# Nanobody substitutions against a Pseudomonas YfbU family protein

The target is a YfbU family protein from Pseudomonas, possibly a single domain of it.

Target sequence: MEFSKQQKLIITLLTDIHSALGIKNSVDPLLVQRLVNSDRGWALEWAYPGIFESAEETPEHVKFVADVLEMWEYLEEAVEALDENGRARLAQLSPHFGKNVVFQGFDGNNETELMATARILVNDLGRWSRFDGRDFNSHFPSEDGYRRMLEKYGEFEDHSHELSVDEIAEVLNERVHPANR

Starting nanobody (the binder): DVQLVESGGGLVNPGGSLRLSCAASGRPVNDFSMGWFRQAPGKEREFVVAINLFGKTKDAVSLEGRFTISRDNAKNTVYLQINSLRPEDTAVYYCASRYYLEREELPKSGRYRYWGQGTLVTVSS

Structure prediction before any mutation:
């Protein structure tokens, strides 16, 4: 969703008035102002469902980040539930990643929009609250690895079914390009 | 985390109506795509009706529009209105949620992360 310069000016003035009046039980005027001025209108629909009569499709990069957050929330919780033997086996099957199963975010230099999207979804919109307070800057390109992980994760399509330690390791190992395994 | 608690089940006569409630706690219901599923004895859990993040609804075509989902943000509650009840509607009804669900896909139970314990609806024969 894009906004004209005129629309941005109008919204800025209205949100400044809204803030000055201290209106309770309403939209967050500072959030609205930031999202409008950065052309992230998709987040307004997520923050205030039904605010637009005909909602547009969620942008593809937002769908991707949402899928990544959902997968990593599951992976972190699943690993936390393992006993000592399960964690040891995971570390054996995934030597590079199995000892520290933590969502690290996206590259702040080369994946700026993905990182910003994750921060909006978690910090501004309160989704996937497990990740609240994290940096979301992995400091290295992560998109391709996460796309391979999502593909492998999708092969275990029963999301109500718990993944085995071996299946978790298969997902984690997709972070390494197949040529380098 | 969000916790979901269904209520309002019970014994009803054929042709009657019933409204089930799904009270949420921990998070606002409008943060989620919400759905209702049911499981009759000896059958697999099946989709009934869903409301996406944006307020758009989708129902199972086989249920002939007899099931309507609604959301009350002030009470942090989702409702299932069941009309023209039939004996084959006898089942345990479950409320479920997920942060994200594309409105154009038929919701499968495996796509939902948080579930209630269920409430039993019995339609007398």

The target's site is mostly helical and rich in acids, including E45, D67, E70, E73, E77 and E157. It also offers aromatic W46 and Y74, and a loop bearing G126, R127 and W128. Both chains are numbered sequentially, without an antibody numbering scheme.

Every structure and every change in binding here comes from computation, with no measurement to confirm it. Each trial alters the best design so far and is compared with it.

## F54Y

Q: The binder's F54, in CDR2, rests against target E45 and W46. Is F54Y predicted to improve binding, or is it a liability?

A: It's a predicted liability and is dropped. The variant has no reliable pose, so its contacts are unknown. Tyrosine adds only a hydroxyl, which may be awkward to accommodate against this patch.

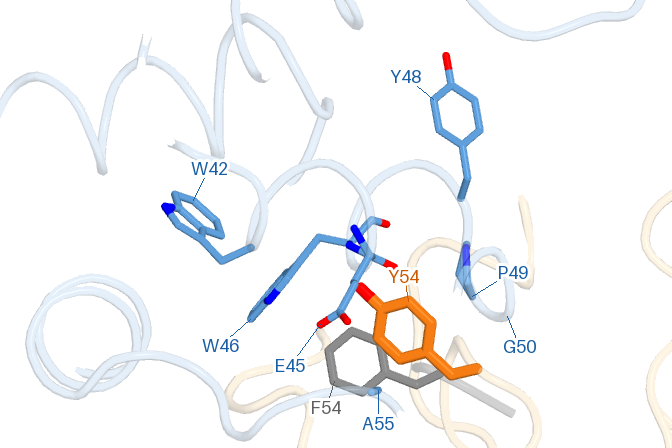
F54Y laid onto the earlier design's pose near target E45, W46 and P49, with the old side chain gray, the new one orange and target residues blue. The close-ups each come from a single predicted structure, whose polar contacts are dashed; the text goes by what most predictions agree on, which may be fewer bonds.

## F54R

Q: F54R puts a positive charge in place of the same ring beside target E45 and W46. What's the predicted verdict?

A: Unfavourable, with weaker modelled binding, so F54 stays. Again no trustworthy pose emerges. Arginine could in principle pair with E45, but both substitutions suggest that this spot prefers a nonpolar ring.

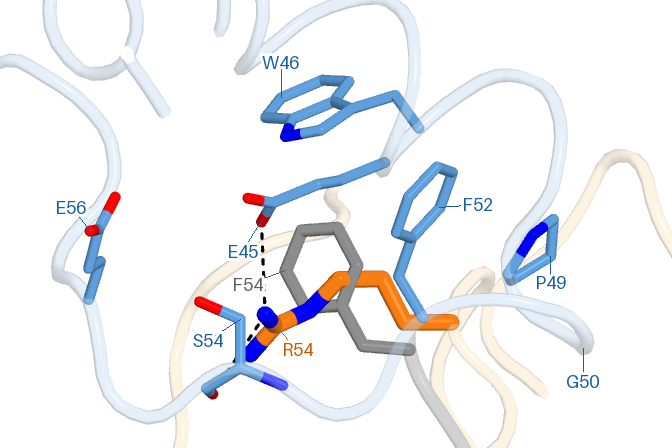
F54R with target E45, W46, P49 and E56.

## G110D

Q: The binder's G110, in CDR3, just grazes target S160. What is the expected affinity change for the G110D variant?

A: A predicted decrease, and glycine is retained. The pose is too uncertain to read, but repulsion between the added acid and target E157 and D158 is a plausible cause.

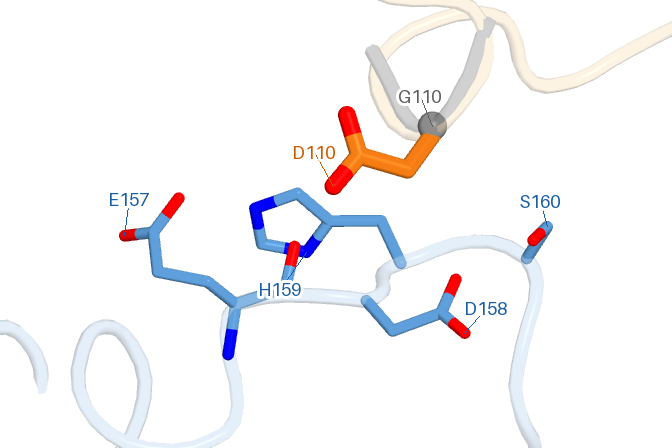
G110D laid onto the earlier design's pose, beside target E157, D158, H159 and S160.

## P107G

Q: The binder's P107, in CDR3, makes no lasting contact with the target. Does P107G improve predicted binding?

A: Yes, and this variant becomes the best design so far. G107 makes no lasting contact either, while the pose shifts and binder Y99 loses its packing on target R127. The contacts don't explain the gain. Perhaps trading rigid proline for flexible glycine lets the loop settle more comfortably.

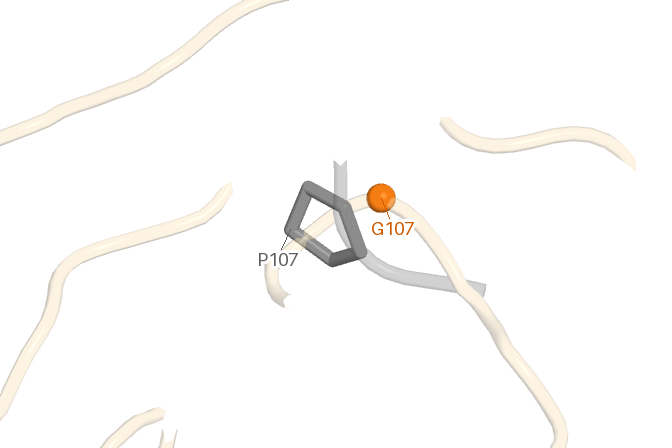
P107G, with the old binder laid onto the new pose and no target residue close enough to draw.

## G110T

Q: Binder G110 now brushes target E157. True or false: G110T makes the nanobody a weaker binder in the prediction.

A: False; its predicted binding barely shifts, and the substitution is not kept. T110 has no persistent target contact. A small, uncharged side chain seems tolerable here without adding anything.

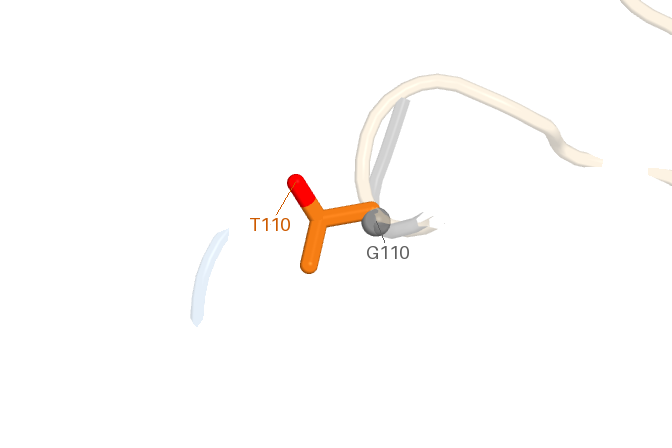
G110T, with the old binder laid onto the new pose and no target residue within drawing range.

## Y99D

Q: The binder's Y99, in CDR3, lies against target E70 and W128 and hydrogen-bonds to E73. Is Y99D expected to improve binding, or is it a liability?

A: It's a liability in the model, so Y99 stays. D99 still touches W128 but brings a negative charge close to E70 and E73. Binder R111 gains a salt bridge to target D67, and binder D31 a backbone hydrogen bond to target R127, though binder R27 also nears that like-charged arginine. Losing the ring probably hurts, and repulsion may add to the cost.

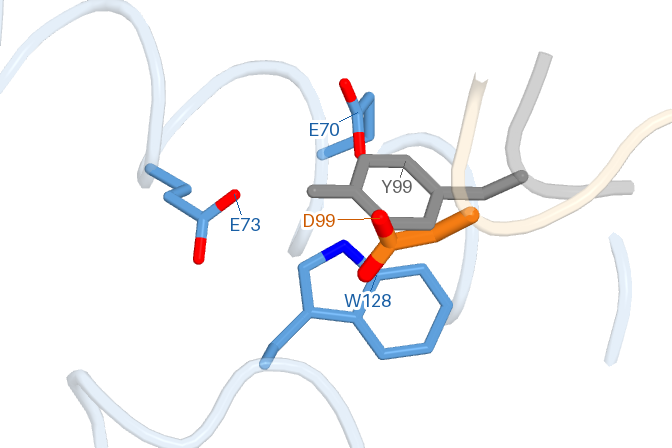
Y99D with target E70, E73 and W128.

## G110P

Q: G110P swaps the binder glycine that brushes target E157 for a rigid proline. What's the computed verdict?

A: Neutral. Predicted binding is about unchanged, and G110 remains. P110 only skims target H159, and the pose shifts. Binder R27 replaces R98 in a salt bridge with target E70, binder Y99 gains contacts with target A66 and D67, and binder E102 leaves target K63. These exchanges may roughly cancel.

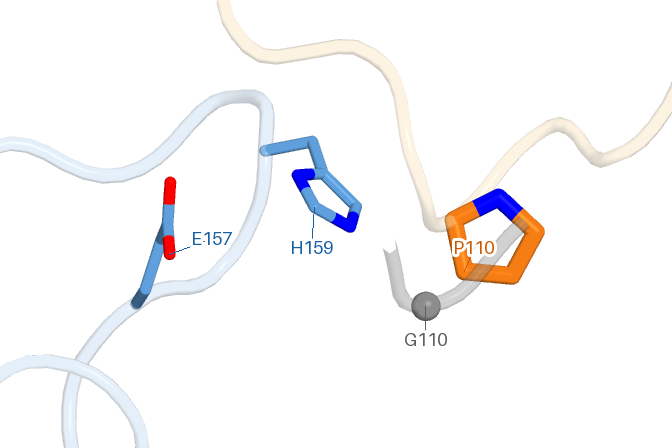
G110P with target E157 and H159.

## R113I

Q: The binder's R113, in CDR3, leans on target Y153 in the current model; in the starting design it met target Y74 and E77. What affinity change is expected for R113I?

A: A large predicted decrease, so the substitution is discarded. No dependable pose is found. A long, positive side chain likely suits this acidic surface better than short, nonpolar isoleucine.

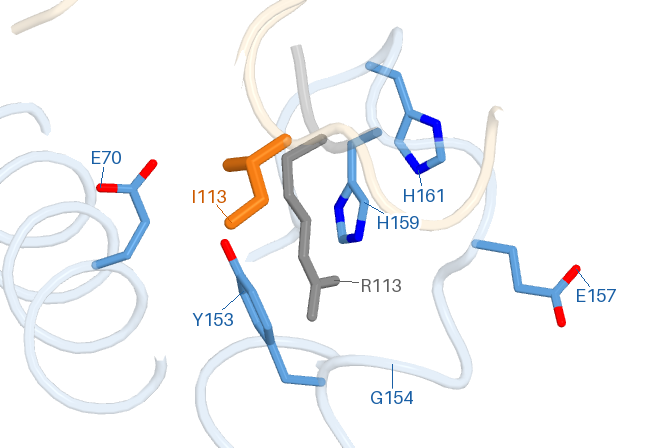
R113I with target E70, Y153, E157 and H159.

## D31L

Q: The binder's D31, in CDR1, packs against target R127 and forms a salt bridge with it. Does D31L improve modelled binding to the target?

A: Yes, by a large predicted margin, and it joins P107G in the best design so far. L31 lies against R127 and makes a backbone hydrogen bond to it. Binder Y99 regains its contact with R127, and binder Y112 adds a backbone hydrogen bond to target H161. Leucine may suit arginine's hydrocarbon stem, while an exposed salt bridge is often worth little because water competes for both charges.

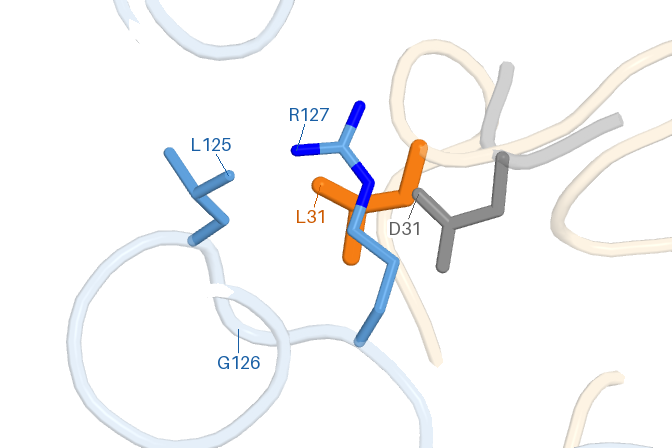
D31L with target L125, G126 and R127.

## K56H

Q: The binder's K56, in CDR2, has only a glancing contact with target A55. True or false: K56H weakens predicted binding.

A: False; computed binding hardly moves, and K56 is retained. H56 holds no steady contact, and the hydrogen bond from binder Y112 to target H161 disappears. This position appears too peripheral to matter much.

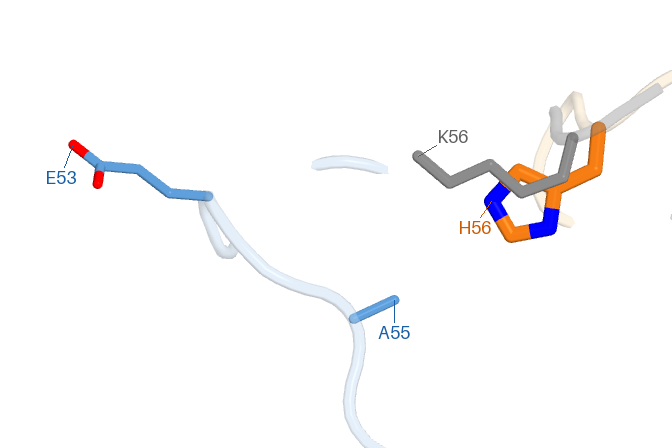
K56H with target E53 and A55.

## R113F

Q: Binder R113 now rests on target Y74. Is R113F predicted to improve binding, or is it a liability?

A: It's a severe predicted liability and is rejected. F113 settles on target E70 and Y153 in a shifted pose. Binder R27 gives up its hydrogen bond to the target's G126 backbone and pairs with E73, while binder R98 loses its salt bridge to target E157. The new packing apparently cannot make up for the missing charge and the rearranged interface.

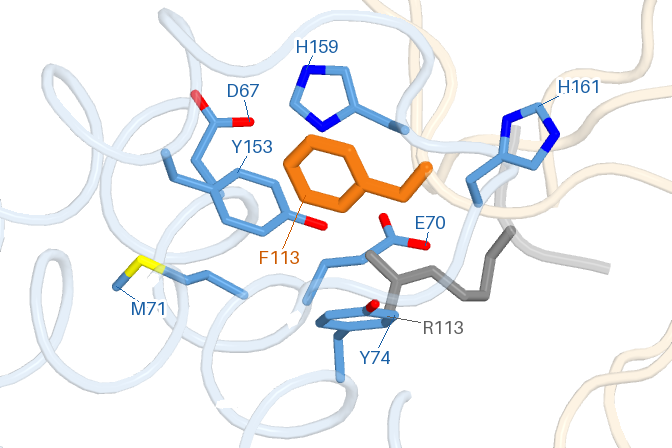
R113F with target E70, Y74, Y153 and H159.

## R113W

Q: R113W replaces that arginine on target Y74 with the largest aromatic side chain. What's the modelled verdict?

A: Strongly unfavourable, with much weaker predicted binding, so R113 stays. W113 touches target E70, Y153 and H159, and hydrogen-bonds to H159 backbone to backbone. The pose shifts again: binder R27 leaves target G126 for E73, and binder R98 loses contacts with target E70 and E157. Extra bulk seems no substitute for arginine's charge.

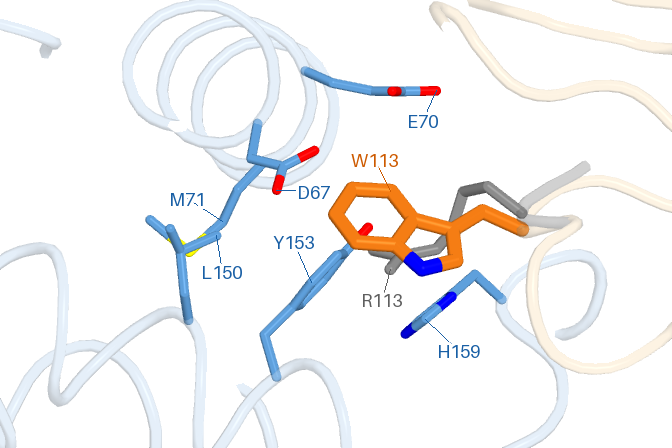
R113W, with the old binder laid onto the new pose, near target E70, Y153 and H159.

## L53F

Q: The binder's L53, in CDR2, sits against target W46. What is the expected affinity change for the L53F variant?

A: A predicted increase, and the best design so far now carries L53F too. F53 keeps the W46 contact and also reaches target R127, while binder Y114 gains a hydrogen bond to target E77. The larger ring probably fills the space between tryptophan and arginine, both good partners for an aromatic group.

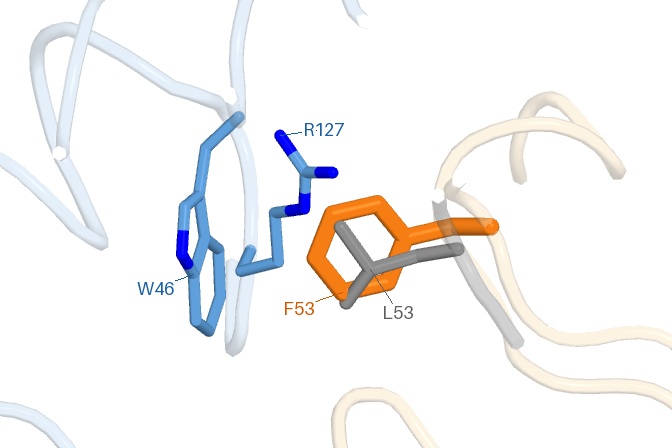
L53F with target W46 and R127.

## Y99T

Q: Binder Y99 now packs against target R127 and W128. Does Y99T improve predicted binding?

A: No, it makes modelled binding much worse and is set aside. T99 touches W128 and hydrogen-bonds to both it and target E70, but no longer packs against R127. Despite some new contacts elsewhere, binder R27 and L31 lose their hydrogen bonds to target G126 and R127, and binder R98 loses its salt bridge to E70. As with aspartate, a small polar group seems unable to replace the ring.

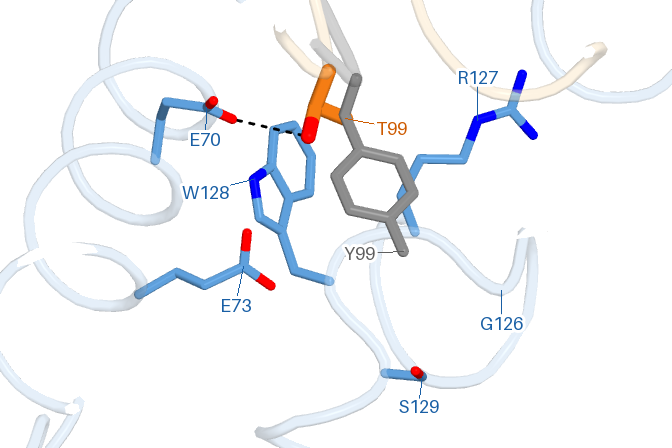
Y99T with target E70, R127 and W128.

## R113V

Q: Binder R113 lies on target Y74 and forms a salt bridge with E77. True or false: R113V is expected to make the nanobody a weaker binder.

A: True, it becomes weaker in the prediction and is not kept. V113 touches target E70 and H161 instead of Y74 and E77. Every replacement tried here is uncharged and fares worse, which points to arginine's charge and reach.

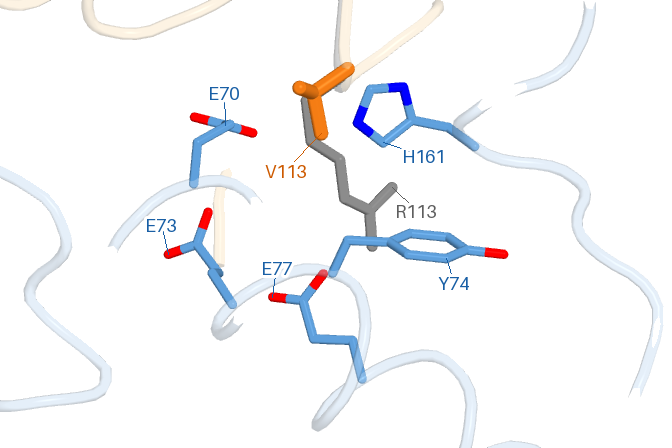
R113V with target E70, Y74, E77 and H161.

## The design with D31L+L53F+P107G

The best design overall carries D31L+L53F+P107G. It is predicted to bind far better than the starting nanobody, and its interface is modelled with confidence.

Final sequence: DVQLVESGGGLVNPGGSLRLSCAASGRPVNLFSMGWFRQAPGKEREFVVAINFFGKTKDAVSLEGRFTISRDNAKNTVYLQINSLRPEDTAVYYCASRYYLEREELGKSGRYRYWGQGTLVTVSS

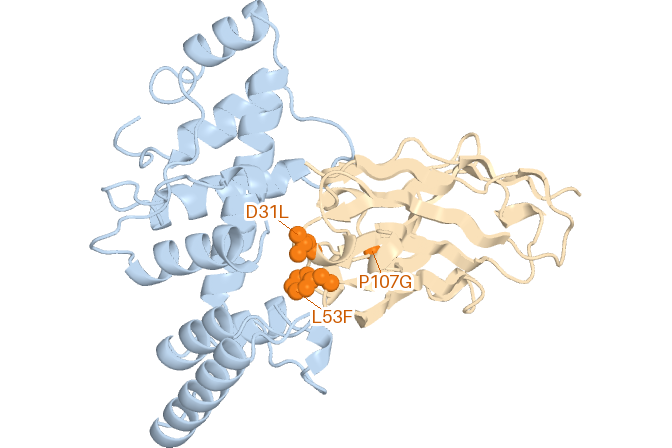
The whole final complex, with the target pale blue, the binder pale orange and the side chains that differ from the start as orange spheres.

## What this target wants from a binder

The predictions favour nonpolar and aromatic side chains around target W46, R127 and W128. Binder L31 and F53 meet R127, F53 and F54 cover W46, and Y99 and Y100 lie against W128. Binder R27 adds a hydrogen bond to the target's G126 backbone.

Along the acidic surface, the models favour arginine. Binder R113 pairs with target E77, R98 with D67, E70 and E157, and R111 with E157 and D158, although only R113 is tested by substitution. Away from the contacts, glycine is preferred to proline at binder position 107.

The predictions argue against tyrosine or arginine at binder position 54, small polar residues at 99, an acid at 110 and hydrophobic replacements at 113. Histidine at 56, and threonine or proline at 110, make little predicted difference.